# A minibinder for a histidine kinase/HSP90-like ATPase domain

A tryptophan just past the end of a β-strand is the landmark of this site, offering a broad aromatic face for a binder to cover. It belongs to a histidine kinase/HSP90-like ATPase domain-containing protein from Streptosporangiaceae, the target of a 77-residue minibinder. Nothing here draws on measurement: every structure and every effect on binding is predicted.

Target sequence: MAIQTRGGHVAPVLVAVRRTEDALAREVRDGMLGEALRDLLTGWSEHTGIAVELWALPRGRVPAQIAGSVLVVVSGALSNVARHSGARTVSVAVTAGPGKLRLTVGDDGRGFPGPARGRGLAAMEASFAAVGGRLTVRSVLGEGTTVSGAVPL

Starting binder: QPRITEFDISQEEMDKVLERFDNALRAYLKNNPDDEGTYTTAAADDDDDDAPPPPPRSPRGYFKALARKAKRKAEAQ

A model of the two together, with the target as the first chain:
Amino acid sequence: MAIQTRGGHVAPVLVAVRRTEDALAREVRDGMLGEALRDLLTGWSEHTGIAVELWALPRGRVPAQIAGSVLVVVSGALSNVARHSGARTVSVAVTAGPGKLRLTVGDDGRGFPGPARGRGLAAMEASFAAVGGRLTVRSVLGEGTTVSGAVPL
Amino acid sequence: QPRITEFDISQEEMDKVLERFDNALRAYLKNNPDDEGTYTTAAADDDDDDAPPPPPRSPRGYFKALARKAKRKAEAQ
């Protein structure tokens, strides 16, 4: 789980973080992406104090590889919100509709300029590509950043 | 305490909203490859018959506007 890559504060929070990782790993393995996303977002909001608007979470089972890739993307977007954006609110929507899983994560932070962005965006894009998906990222100075994409089901 | 707000929109309605948002965003960026936020020079040129759509607003505003429209349409039927 990518939580171990959060940097130098691993030891003092390991108990709480490890319980979340274990729950997320179980939920992904069992195809319960909606539960995994809710657990991730609840813990993240509690830790950061940033508000979350849940517009949709997927219902039903999602193949484990796709669920894992979605969590990589959502976790990366949330990390960018917490570290870079100054946002007060993040909006999350993930649907598992006929033939496609769709994802949008947007914040109301400061945004960042330009298409060459770093910030783990290449890893997020690669994770979706590995399951046949695609991502689009748009950032607007003064308005925030949006990650939007789809994966074939 | 986590600060979570959930919205009363069906999975099916929200899937359509996400599709529309993603299509609009992708169309905008395809026609505005130098987008660095709100700036675009290609959208104003007359050499492209496909006038670019306005850039999508933040997902929050977009979601609220489209969901409100869909809700009014359902109630009118």

At the start, the binder's N-terminal strand pairs with the backbone of target Val52 and Leu54. Its first helix crosses the target's sheet, passing Arg102, Arg134 and Arg138. Its second helix approaches the tryptophan, target Trp55, from another side. Each design is made from the running best and compared with it.

## Design 1: R60F

The R60F variant is predicted to bind the target better than the running best, here the starting binder. Arg60, in the binder's second helix, forms a salt bridge with target Glu53. Phe60 instead rests against target Ser91, Gly106, Asp107 and Asp108, while binder Pro59 loses contact with target Thr104 and Thr146. Glycine leaves the sheet's backbone accessible to a flat ring, and covering that patch may be worth more than an ion pair. R60F is carried forward.

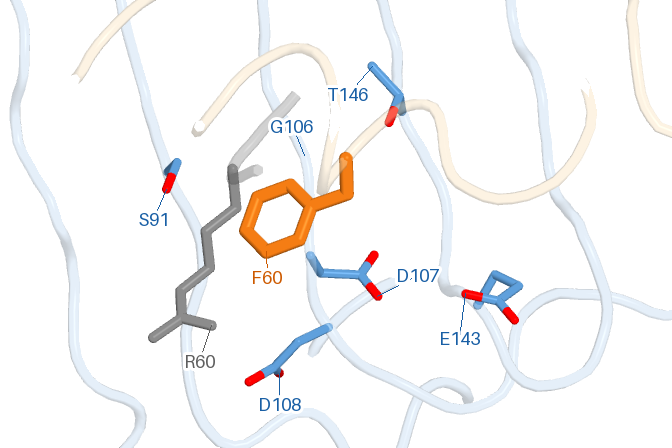
R60F near target Ser91, Gly106, Asp107 and Asp108, with the old binder overlaid on the new pose, the old side chain gray, the new one orange and target residues blue. Only one of the repeated predictions is pictured each time, with dashes for its possible hydrogen bonds; the text goes by what most predictions agree on, which may be fewer bonds.

## Design 2: R57K

The binder bearing R57K is expected to perform like the running best. Arg57, in the loop before the second helix, only grazes target Val140 and Glu143. Lysine keeps the charge and is equally peripheral, also brushing target Arg138, so there is probably little to gain or lose. Arg57 stays.

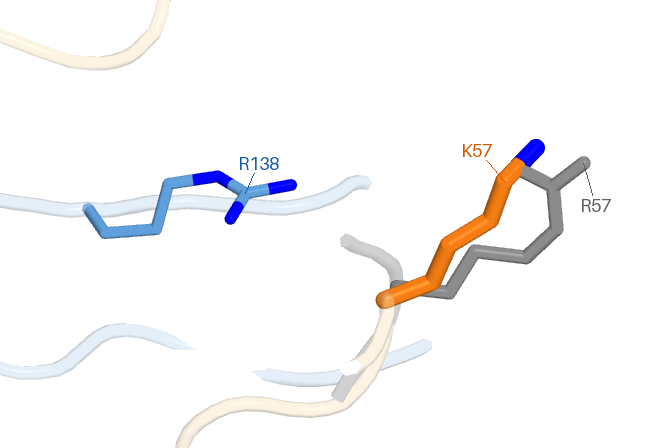
R57K beside target Arg138.

## Design 3: D15G+E19N

Against the target, D15G+E19N makes for a binder of about the same predicted strength. In the first helix, Asp15 and Glu19 both form salt bridges with target Arg102, and Asp15 hydrogen-bonds to target Thr95. Gly15 gives up nearly all of this, while Asn19 retains a hydrogen bond to the arginine. These salt bridges seem dispensable, perhaps because water competes for the charges. Neither change is kept.

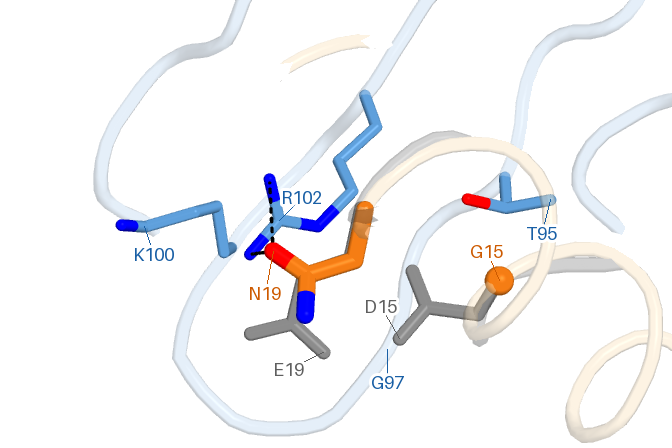
D15G+E19N with target Thr95 and Arg102.

## Design 4: E19D+K71P

In the E19D+K71P variant, predicted recognition of the target is poorer. Binder Asp19 preserves the salt bridge to target Arg102. Lys71, in the second helix, has only a glancing contact with target Trp55, and Pro71 has no lasting one. Proline lacks the backbone NH that a helix needs, making it the likelier cause, although it is not tested alone. The pair is discarded.

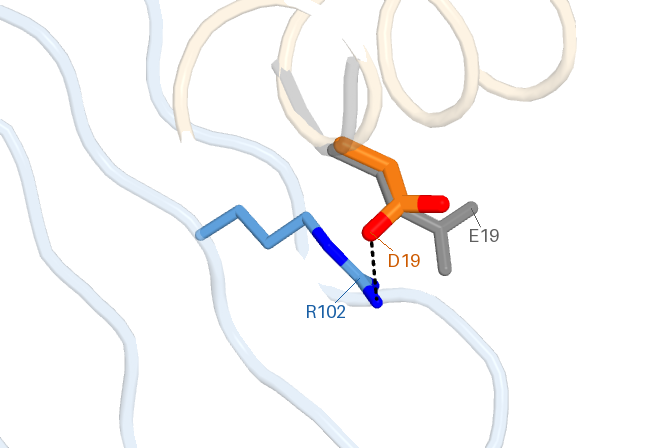
E19D next to target Arg102.

## Design 5: R3H+D22V

Once R3H+D22V is made, the modelled interaction with the target is undermined. His3, just before the binder's strand, keeps the backbone bonds to target Ser45 and Val52 but loses the hydrogen bond from Arg3 to the backbone of target Gly49. In the first helix, valine cannot reproduce Asp22's salt bridge with target Arg134 or its hydrogen bond to target Ser148. Either loss could matter, and both original residues stay.

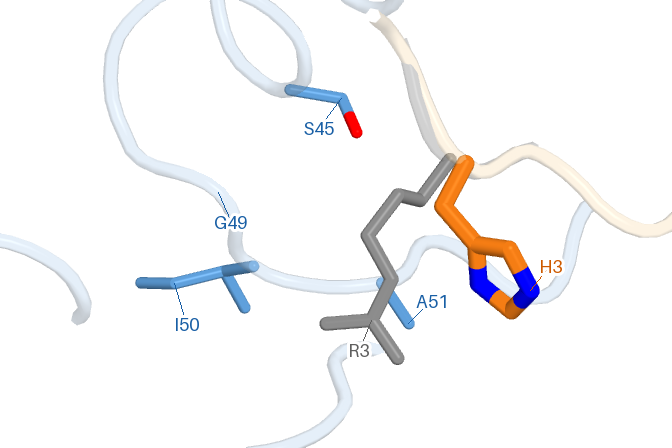
R3H near target Ser45, Gly49 and Ala51.

## Design 6: E6S

E6S is expected to leave the complex with the target essentially unchanged. Glu6, on the binder's strand, pairs with target Arg38 and leans on target Leu54, whereas the short serine hardly reaches either. This salt bridge apparently adds little to the strand's backbone pairing. The change is not adopted.

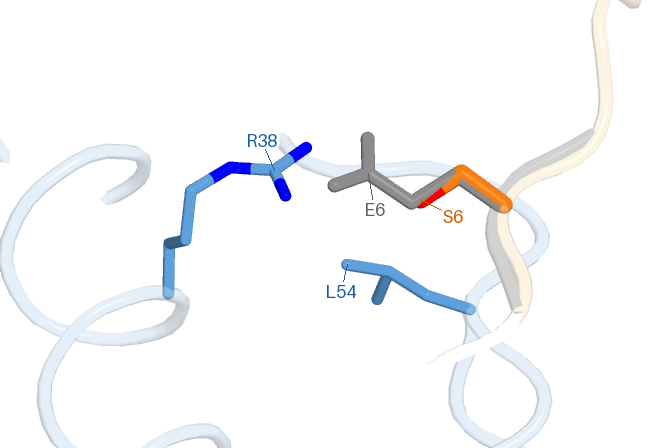
E6S with target Arg38 and Leu54.

## Design 7: I4V

The I4V variant is predicted to be as good a binder as the running best. Ile4 points from the binder's strand toward target Leu41, Thr42 and Leu54, where a helix meets the sheet. Val4 contacts target Val52 and Leu54, and binder Pro2 loses its contacts with the target helix. Valine is still hydrophobic and β-branched, which probably suffices here. Ile4 is retained.

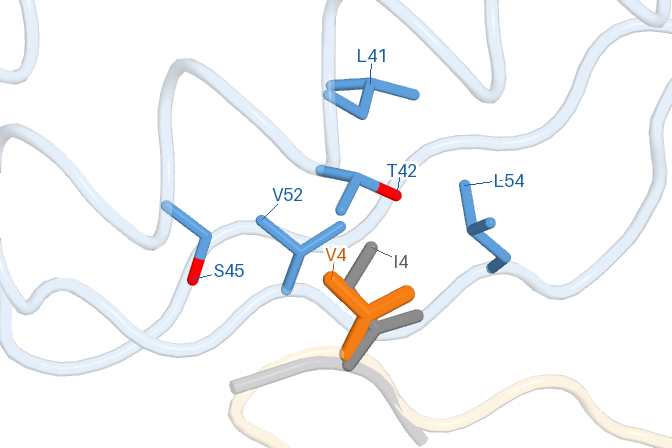
I4V among target Leu41, Thr42, Val52 and Leu54.

## Design 8: A67L+R68Y

The binder bearing A67L+R68Y is predicted to outperform the running best. Both positions face target Trp55 from the second helix, where Ala67 offers only a methyl group and Arg68 scarcely makes contact. Leu67 and Tyr68 both lie against the tryptophan, and binder Ile9 joins them. Fuller burial of the ring plausibly outweighs the backbone hydrogen bonds lost by the binder's long loop, though the credit cannot be divided between the changes. Both join R60F in the running best.

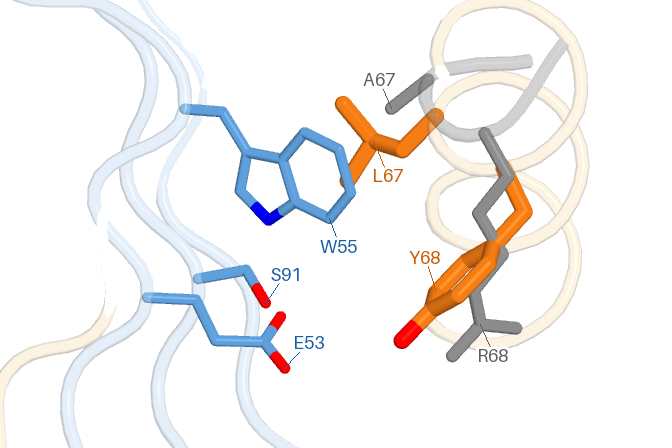
A67L+R68Y with target Trp55, Glu53 and Ser91.

## Design 9: E19R+T38I

Against the target, E19R+T38I makes for no clear difference in computed binding. Binder Arg19 replaces the salt bridge to target Arg102 with a close approach of like charges. In the long loop, Ile38 lacks Thr38's backbone hydrogen bond to target Arg138 and only skims target Thr136 and Val137. Tolerance of a charge reversal suggests that position 19 matters little, although new loop contacts could be compensating. The running best stands.

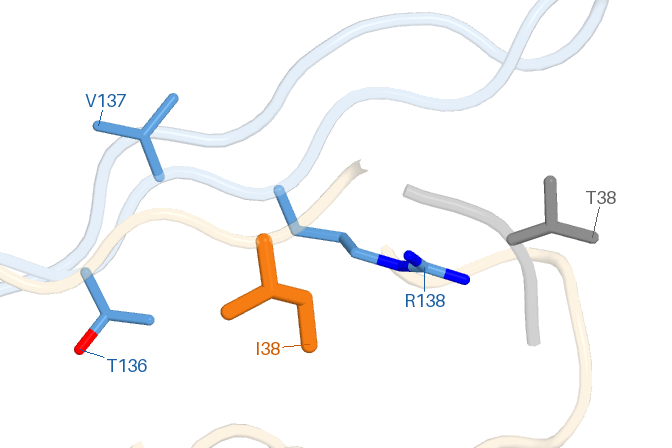
T38I near target Thr136, Val137 and Arg138, with the old binder overlaid on the new pose.

## Design 10: G37Q+T38I

In the G37Q+T38I variant, recognition of the target is predicted to be intact. Binder Gly37 sits loosely by target Arg138 to Val140, while Gln37 reaches target Gly114. Ile38 loses the backbone bond to target Arg138 and finds no stable partner. The loop seems able to rearrange at little cost, and neither change is taken up.

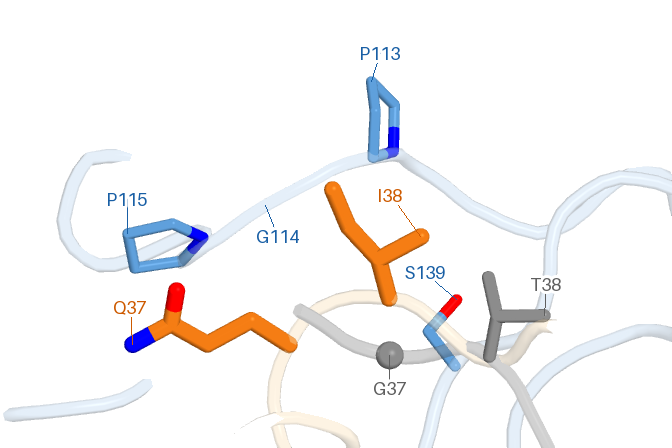
G37Q+T38I near target Gly114 and Ser139, with the old binder overlaid on the new pose.

## Design 11: Y28F+T40S

With Y28F+T40S in place, the modelled interaction is preserved. Tyr28, in the first helix, both rests on target Arg138 and hydrogen-bonds to it. Phe28 keeps only the ring contact, suggesting that the hydroxyl is optional. Binder loop position 40 has no persistent target contact as threonine or serine. The running best is unchanged.

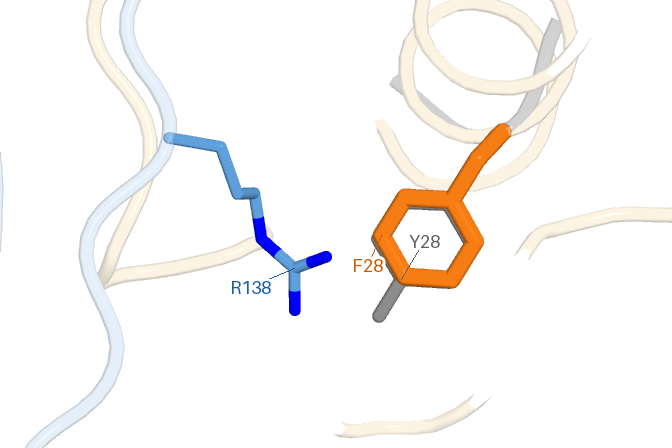
Y28F against target Arg138.

## Design 12: I4D+Y28K

I4D+Y28K is expected to weaken the complex greatly. Binder Asp4 abandons Ile4's contacts with target Thr42, Val52 and Leu54, and neighboring Arg3 loses its hydrogen bonds to target Ser45 and Gly49. Binder Lys28 replaces a ring lying on target Arg138 with a like charge that hardly meets it. A carboxylate suits a hydrophobic groove poorly, but either change may contribute. Both are dropped.

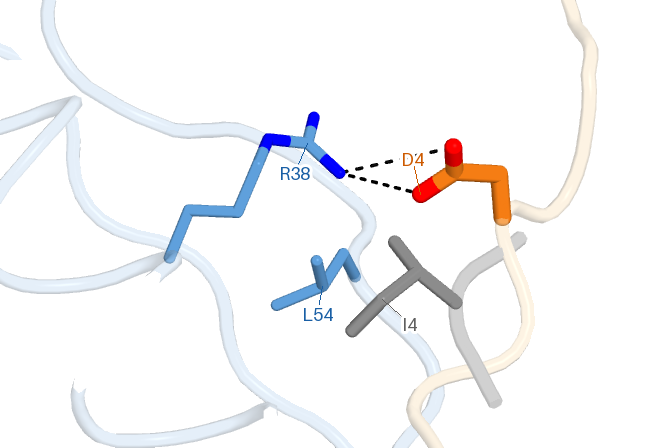
I4D near target Arg38 and Leu54, with the old binder overlaid on the new pose.

## Design 13: L67M+Y68F

The L67M+Y68F variant is predicted to be a worse binder than the running best. Met67 and Phe68 still contact target Trp55 from the second helix, and binder Tyr39 loses contact with target Arg138, as it also does in neutral designs. The contacts therefore leave the decline unexplained, though methionine's flexibility or the missing hydroxyl could play a part. Leu67 and Tyr68 remain.

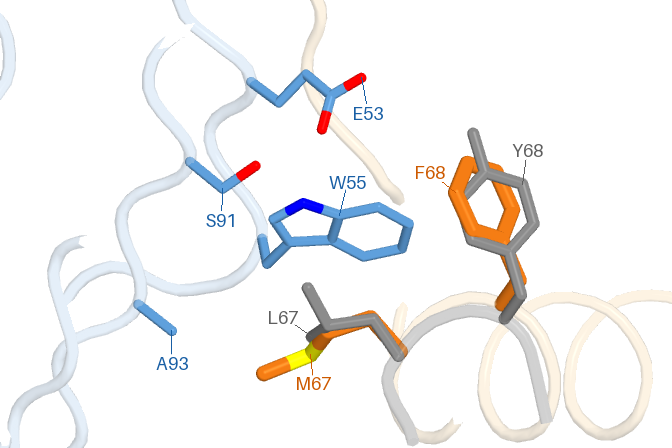
L67M+Y68F with target Trp55, Glu53 and Ala93.

## Design 14: T5R+E19S

The binder bearing T5R+E19S is expected to match the running best. Position 5 of its strand bonds to target Val52 and Leu54 through the backbone, which arginine supplies just as threonine does. Binder Ser19 still touches target Arg102 without the salt bridge, further evidence that this charge is unnecessary. Neither change is retained.

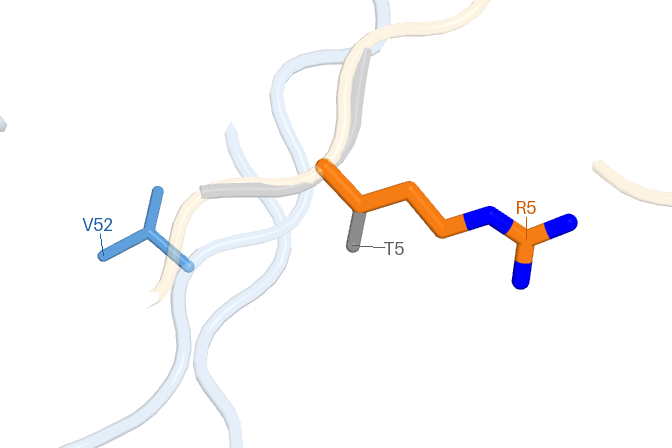
T5R alongside target Val52.

## Design 15: T38I

T38I alone makes for a binder of similar predicted strength. Thr38's backbone hydrogen bond to target Arg138 gives way to Ile38 resting against that residue, and binder Gly37 gains a backbone bond to target Ser139. The loop apparently trades one modest contact for another. Thr38 stays.

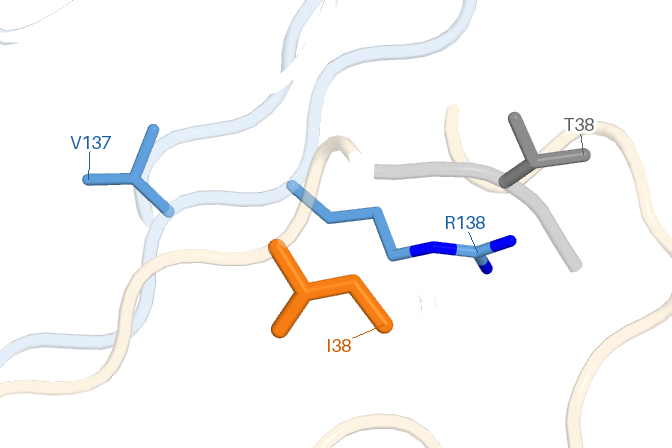
T38I beside target Val137 and Arg138.

## Design 16: F7W+L67F

In the F7W+L67F variant, predicted recognition of the target is far poorer. Trp7, on the binder's strand, keeps the backbone bond to target Leu54 and the contact with target Trp55, but loses Phe7's contact with target Glu53. Binder Phe67 also meets Trp55, while binder Lys71 no longer does. Enlarging both side chains may crowd the tryptophan, although the contacts alone do not account for so large a drop. The pair is rejected.

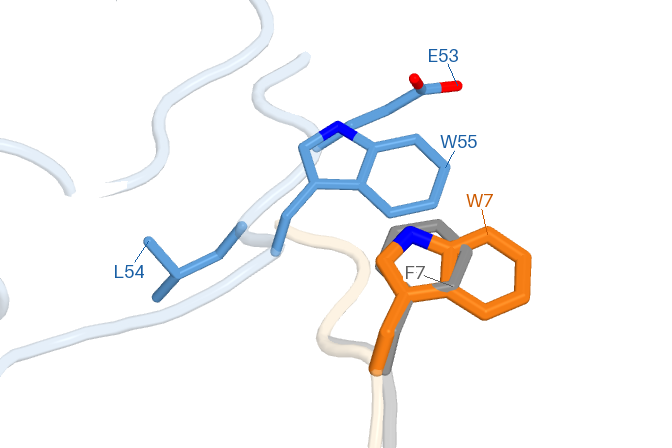
F7W with target Glu53, Leu54 and Trp55.

## Design 17: G37Q

Once G37Q is made on its own, the computed interaction holds steady. Where binder Gly37 is only loosely engaged, Gln37 forms a backbone hydrogen bond with target Ser139. Target Arg138 gains contacts with binder Thr38 and loses one with binder Tyr39, so the loop again seems to reshuffle without net benefit. The change is not kept.

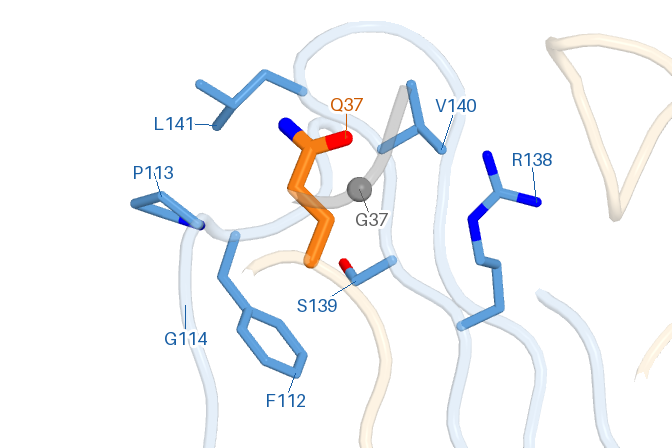
G37Q near target Gly114, Arg138, Ser139 and Val140.

## Design 18: T5W+Y39Q

T5W+Y39Q is expected to leave the complex about as strong as before. Binder Trp5 maintains the backbone pairing with target Val52 and Leu54, and its ring adds no contact. In the long loop, Gln39 gives up Tyr39's contacts with target Arg138 and Val140, which appear expendable. Neither change is carried forward.

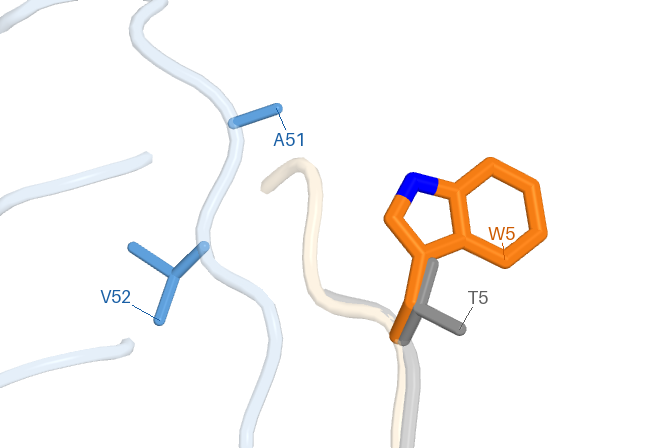
T5W beside target Ala51 and Val52.

## The final design and what the target favors

The best design overall is design 8, carrying R60F+A67L+R68Y. It is predicted to bind far better than the start, with a confidently modelled interface.

Final binder: QPRITEFDISQEEMDKVLERFDNALRAYLKNNPDDEGTYTTAAADDDDDDAPPPPPRSPFGYFKALLYKAKRKAEAQ

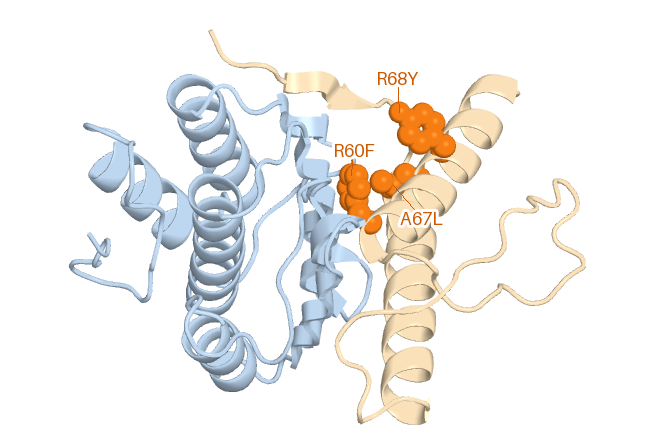
The final complex, with the target pale blue, the binder pale orange and the side chains that differ from the start as orange spheres.

The predictions favor nonpolar coverage from the binder's second helix: phenylalanine at 60 over the patch around target Gly106, and leucine at 67 with tyrosine at 68 against target Trp55, alongside binder Phe7. Fit seems to matter there, since both a conservative pair of replacements and a bulkier pair fare worse.

They also favor a binder strand paired with target Val52 and Leu54, with isoleucine or valine at position 4, and an aromatic ring at 28 against target Arg138. Binder Arg3 and Asp22 are worth preserving, though they are only tested together. Binder Met14, Leu18, Phe21, Leu25 and Phe63 supply further hydrophobic contact but are never varied.

Binder positions 5, 6, 15, 19, 37 to 40 and 57 tolerate substitution, so salt bridges to target Arg38 and Arg102 look like low priorities. On evidence from paired changes, the predictions argue against charges at 4 and 28, proline in the second helix, and oversized rings around target Trp55.